How does a small helical protein hold on to a surface where exposed hydrophobic side chains lie among charges, polar loops and backbone groups? Burying the greasy parts is favorable, but any polar group covered along with them loses its water and needs another partner. This is the problem posed by our target, the AP complex subunit sigma from Triparma.

The target sequence is: MIKAVLIINNHGLPRLQKYFSPLPPSHTPPTLTRHIFNSIASRPDSFCNYLNLHIEDWGDVKLIYRHYATLYFVFAVDSQESDLGILDLIQVFVESLDKCFCNVCELDLIFHSDKVHYVLDEIVSGGMVLETNISMVLESVREQGKLGKSSLRMGEGKQNDVYRR

The starting design, a minibinder of 70 residues, is: SEKEILRKMLKMVLEFIEKGESYEEMEKKMKEEGGEEVDEYLEIIKELIERYGKDKRELKKLIKRLLREQ

This is the structural model for those sequences.
Amino acid sequence: MIKAVLIINNHGLPRLQKYFSPLPPSHTPPTLTRHIFNSIASRPDSFCNYLNLHIEDWGDVKLIYRHYATLYFVFAVDSQESDLGILDLIQVFVESLDKCFCNVCELDLIFHSDKVHYVLDEIVSGGMVLETNISMVLESVREQGKLGKSSLRMGEGKQNDVYRR
Amino acid sequence: SEKEILRKMLKMVLEFIEKGESYEEMEKKMKEEGGEEVDEYLEIIKELIERYGKDKRELKKLIKRLLREQ
């Protein structure tokens, strides 16, 4: 099971946080993010891309991560998940974002966090892998974008009503 | 908020591009206008410029996209 997915910058600031399991009572989202960041950020990039971590109420958890310039992509998973499978899933997620934003940067994650969450939700649902085909993920993102634009263009959108009033 | 600080900094990057100022001059101006709050975001701005700054047209397009969409 995937317990959580995080994107954290080089300073420990979260850019995405998704939890598929209840947080342990000893943690809030900020304290857990800090604990995860402190565990991985001191490691040289040449080190193995995984480490075991004990988190109360989650038990023994693996942090599987990759460092892309200013961003750590981190999956916190239990022992049922394959290390190589999760590394492949990180690649799928990063490549999907990179294609959605045409060379994704940290600012895209800040200004378009809803789209980043949508991409993740096409790949992982309920702590389980949903989709690994990047073309299918991108098609879903394009279709969602078209539906949003059609709604606004039909003049039945919330914005038109507020503007006229 | 983080978005509002970053929006202001991105507008200053557009001015830097148009005026032909150095990165050091821009950074100094950002610190003068924003104080300690901008320090957290200067590395993000620096990496944006380093990554895209070789083609100022593409950097300008990216910044305008970011500012317009949100």

All structures and outcomes here are computed rather than measured, with each effect judged by how a structure prediction model scores the interface. Each mutant is made from the best design so far and compared with it.

Binder Ile44, in helix 3, rests against the target's Glu106 and Leu107. What does I44M do? The mutant scores level with the starting design, so isoleucine stays. Methionine keeps these contacts and also reaches target Ile110, but the extra reach brings no evident benefit.

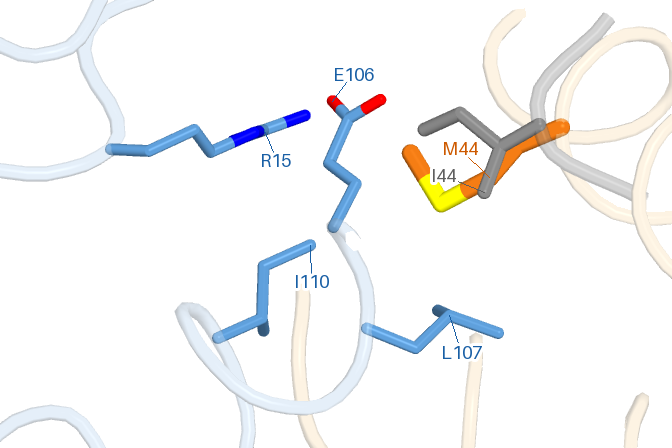
I44M, with the old side chain in gray, the new one in orange, and target Arg15, Glu106, Leu107 and Ile110 in blue. Each close-up shows one of several predicted models, with close polar atoms joined by dashes; the text follows the consensus of the predictions, so the two can differ.

What about I44L, which only moves the branch point of the side chain lying on target Glu106 and Leu107? Predicted binding is essentially unchanged, and Ile44 remains. Leucine touches Glu106 but not Leu107, which suggests that the position allows some latitude among aliphatic side chains of similar size.

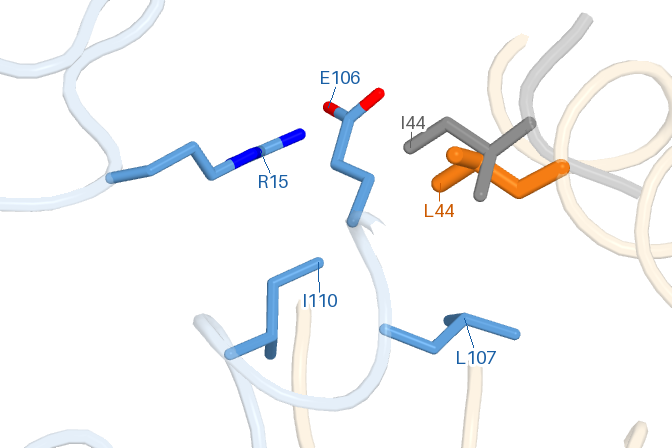
I44L beside target Arg15, Glu106, Leu107 and Ile110.

In helix 1, binder Leu10 lies against target Leu107 and Phe111. How does L10Q fare? It scores far below the starting design and is discarded. The binder can no longer be placed reliably, so there are no new contacts to interpret. A polar amide probably sits badly among these hydrophobic groups, and it may also disturb the binder's own core.

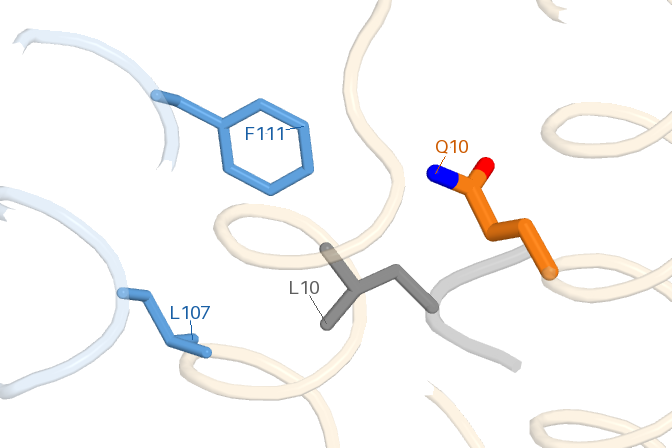
L10Q with target Leu107 and Phe111.

Binder Arg65, in helix 4, forms a salt bridge with target Asp108. What follows from R65K? The modelled interface is about as good as before, and arginine is retained. Lysine gives up the salt bridge and hydrogen-bonds to the backbone of target Phe101, so one polar interaction may be standing in for another.

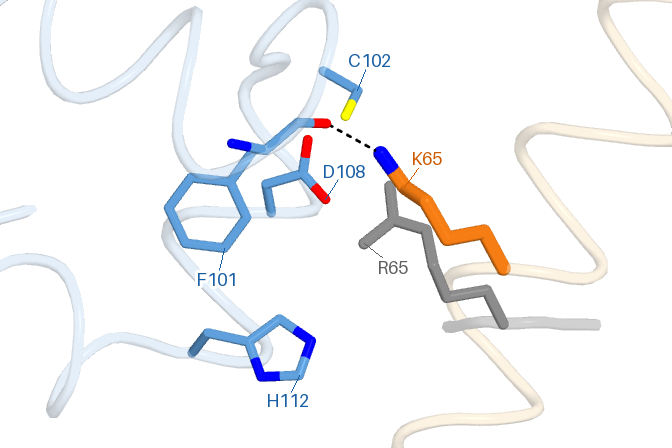
R65K near target Phe101, Cys102, Asp108 and His112.

Glu40, in the binder's helix 3, has no consistent contact with the target. Does E40L make a difference? It is predicted to improve binding, and this mutant becomes the best design so far. Leu40 settles against target His11 and Leu13, while binder Arg65 gains a hydrogen bond to the target's Phe101 backbone and binder Leu66 meets target Cys105. The leucine plausibly covers surface for which a charged glutamate is a poor partner.

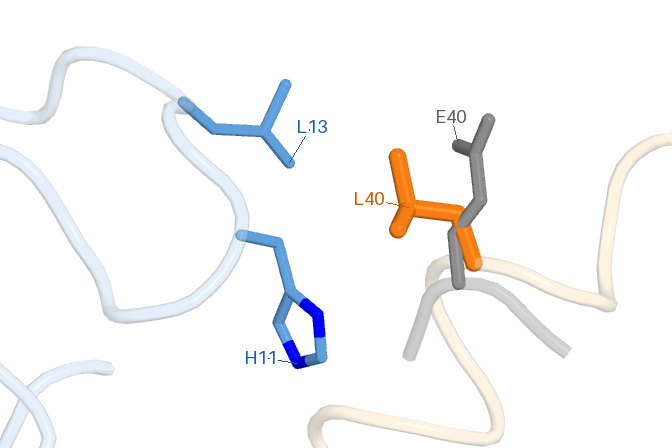
E40L with target His11 and Leu13.

Further along helix 3, binder Glu47 hydrogen-bonds to target His11 and touches Thr70, while lying near the like charge of target Glu106. Which way does E47T tip the balance? The modelled interface deteriorates, so Glu47 stays. Threonine makes no lasting contact with the target, although binder Glu43 picks up a hydrogen bond to His11. Losing the reach of glutamate apparently costs more than any relief from repulsion returns.

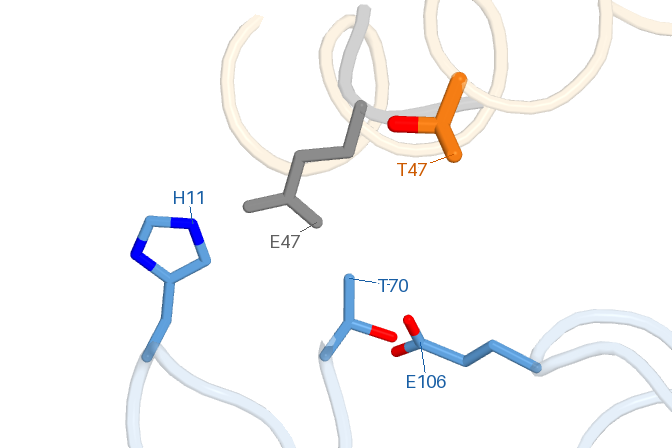
E47T alongside target His11, Thr70 and Glu106.

At the start of helix 1, binder Glu2 makes a salt bridge with target Arg15 and leans on Ile110. What happens with E2P? The mutant scores below the best design so far and is set aside. Proline has no stable hold on the target, though binder Lys3 now hydrogen-bonds to the backbone of target Phe111. The lost charge pair is the likeliest cause.

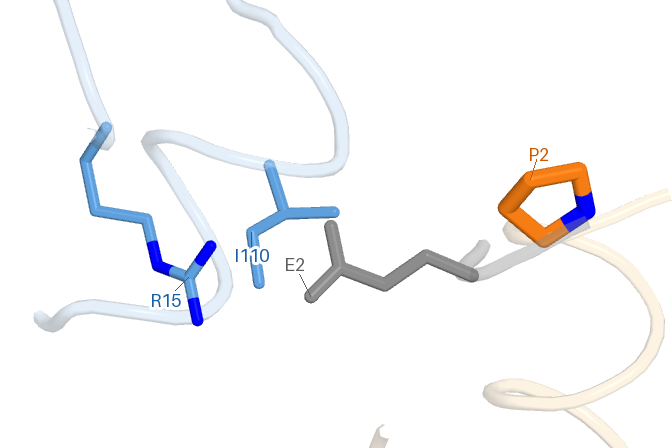
E2P with target Arg15 and Ile110.

Binder Glu69, near the end of helix 4, only grazes target His112 in the current design. What should we expect of E69L? Predicted binding hardly moves, and the mutation is not kept. Leucine finds no steady partner on the target, so it presumably has little surface to bury.

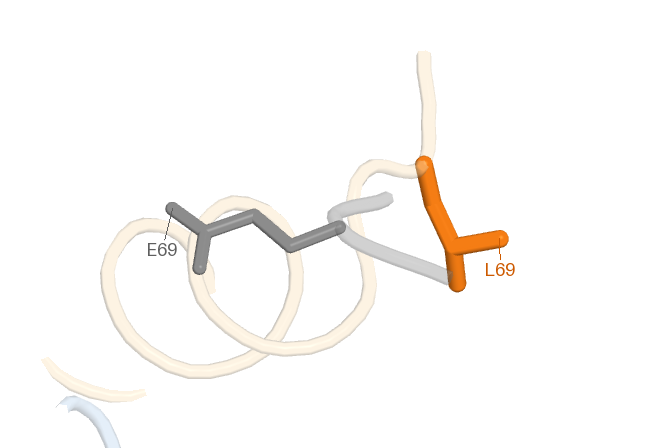
E69L, with the old binder laid onto the new pose and no target residue near enough to be drawn.

Return to binder Leu10 and its neighbors, target Leu107 and Phe111. How does L10K, with a long hydrocarbon stem and a charged tip, perform? It is predicted to impair binding severely, and leucine stays. As with glutamine, no trustworthy pose emerges. Together these mutants suggest that the position needs a hydrophobic side chain, whether for the interface or for the binder's fold.

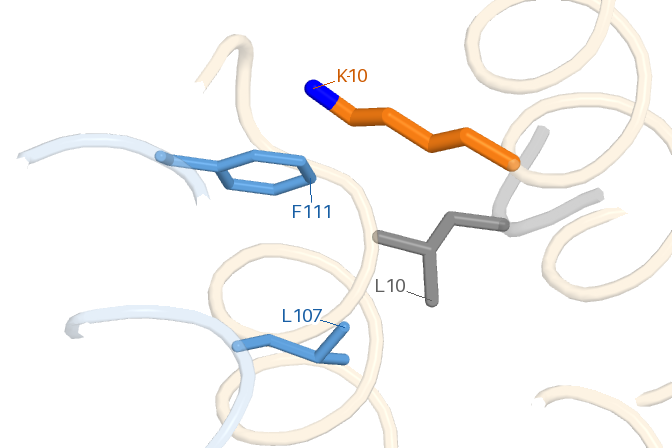
L10K laid onto the earlier design's pose, with target Leu107 and Phe111.

Binder Arg65 now hydrogen-bonds to the backbone of target Phe101 and Asn103, besides pairing with Asp108. What comes of R65F? This mutant scores below the best design so far and is dropped. The binder shifts on the target, and the new ring lies against target His112. Lysine is tolerated here and phenylalanine is not, so a positive, hydrogen-bond-donating tip seems to be what counts.

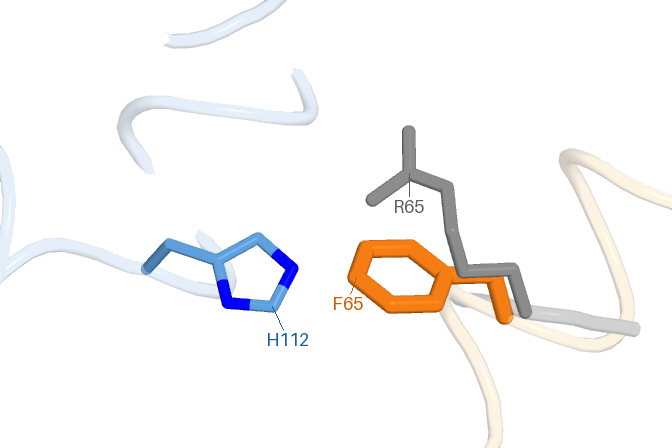
R65F and target His112, with the old binder laid onto the new pose.

Binder Arg7, in helix 1, lies against the ring of target Phe111. What is the effect of R7I? The modelled interface improves, and the mutation is carried forward with E40L. Isoleucine touches the same ring, and over in helix 3, binder Glu43 gains hydrogen bonds to target Asn10 and His11. A compact hydrocarbon may cover Phe111 without the cost of partly burying a charge, though the distant hydrogen bonds could also contribute.

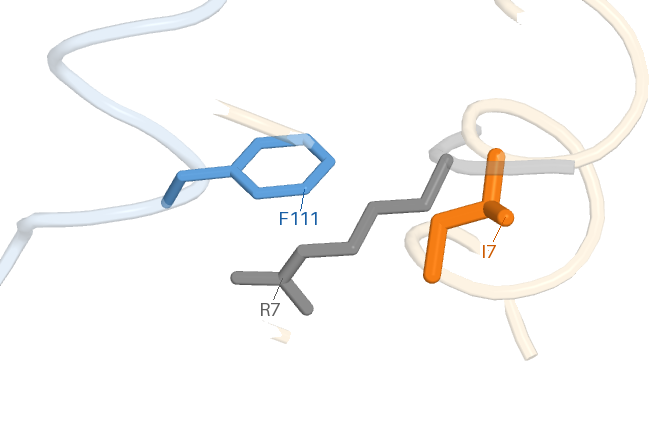
R7I with target Phe111.

That same binder Glu43, bonded to target Asn10 and His11, also nestles against Asn10 and Thr70. Does shortening it by one carbon, in E43D, matter? The two designs score about alike, so glutamate stays. Aspartate keeps the His11 bond and the Thr70 contact but lets go of Asn10. Meanwhile binder Leu40 gains contact with His11, including a hydrogen bond from its backbone, which may make up the difference.

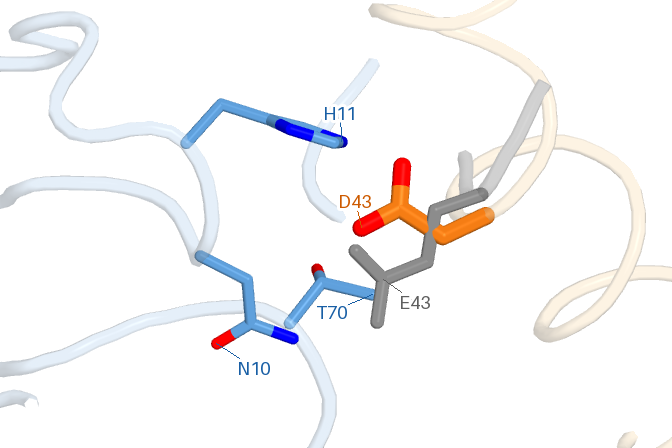
E43D among target Asn10, His11 and Thr70.

Binder Glu47 currently sits against target Ala69 and Thr70. What if E47R reverses its charge? The mutation is predicted to impair binding and is not adopted. Arginine touches only Thr70, and binder Arg51 loses its hydrogen bond to the backbone of target Val104. Since both threonine and arginine fall short, glutamate's combination of length and charge may suit this spot, despite its earlier proximity to target Glu106.

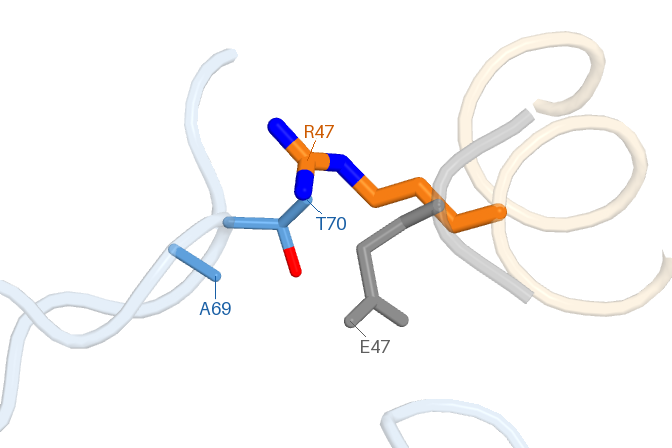
E47R next to target Ala69 and Thr70.

Binder Ile44 still rests on target Glu106 and Leu107. How does the site respond to the aromatic ring of I44Y? The modelled interface deteriorates sharply, and isoleucine is kept. Tyrosine retains Leu107 and hydrogen-bonds to target Asn9 and Arg15, but the binder moves, parting its Leu10 from target Leu107 and breaking the bond from its Glu43 to target Asn10. Given that methionine and leucine are tolerated, the ring is probably too bulky, and new hydrogen bonds do not repay the disruption.

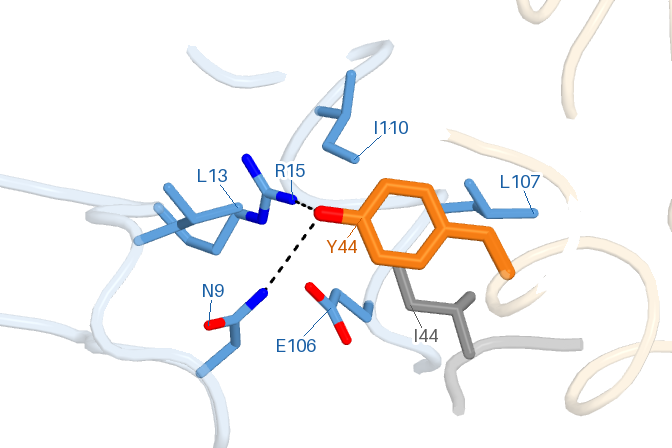
I44Y with target Asn9, Leu13, Arg15, Glu106, Leu107 and Ile110.

Gln70, in the loop at the binder's C-terminus, touches target Phe111. Where does Q70L land? It scores below the best design so far, so glutamine remains. Leucine also touches Phe111, and the local contacts do not explain the result. Elsewhere, binder Glu43 loses target Asn10 while binder Leu40 regains target His11 and Leu13.

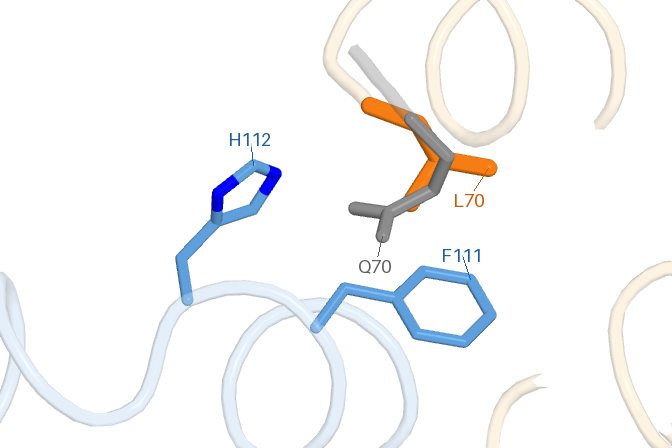
Q70L with target Phe111 and His112, the old binder laid onto the new pose.

Binder Leu62, in helix 4, makes only glancing contact with target Cys105 and Asp108. What does L62K bring? The mutant scores above the best design so far and takes its place. Lys62 forms a salt bridge with Asp108 and hydrogen-bonds to the backbone of target Phe101 and Asn103, while binder Arg65 gives up its own bridge to Asp108. Position 62 may be the better place from which to offer a positive charge to this cluster of oxygen atoms.

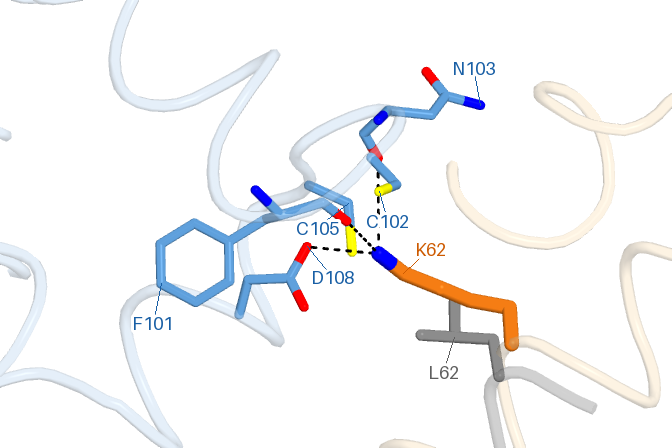
L62K among target Phe101, Cys102, Asn103, Cys105 and Asp108.

The best design overall is therefore R7I+E40L+L62K, which scores far above the start and has a confidently predicted interface. Its sequence is: SEKEILIKMLKMVLEFIEKGESYEEMEKKMKEEGGEEVDLYLEIIKELIERYGKDKRELKKKIKRLLREQ

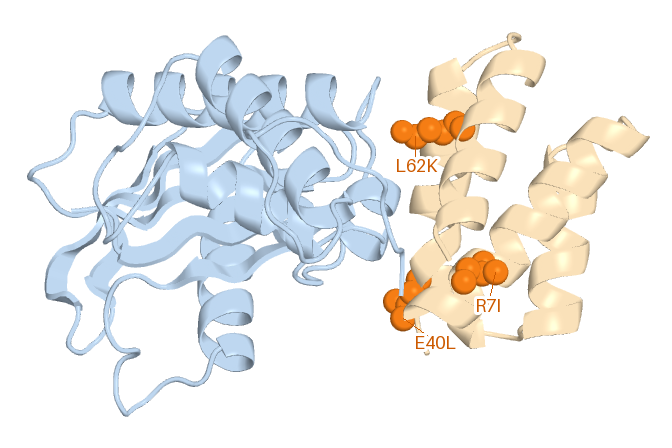
The whole final complex, with the target in pale blue, the binder in pale orange and the side chains that differ from the start as orange spheres.

So what does this target want from a binder? The predictions favor a hydrophobic center over target Leu107, Ile110 and Phe111, supplied by binder Leu6, Leu10, Ile44, Leu48 and Leu66. They argue strongly against a polar or charged side chain at binder position 10, and for a medium-sized aliphatic one, rather than tyrosine, at 44. They also prefer isoleucine at 7 and leucine at 40 to the original charged residues, although neither keeps a steady target contact in the final model.

Around that center, the predictions favor matched polar partners: binder Glu2 for target Arg15, an acidic residue at binder position 43 for target His11, and binder Glu47 against target Ala69 and Thr70. Along the target's stretch from Phe101 to Asp108 they favor positive hydrogen-bond donors, with binder Lys62 and Arg51 making the final polar contacts. The changes to avoid are proline at binder position 2, threonine or arginine at 47, and phenylalanine at 65. Nor is hydrophobicity at the rim a general recipe, since leucine brings no predicted gain at binder position 69 and a loss at 70.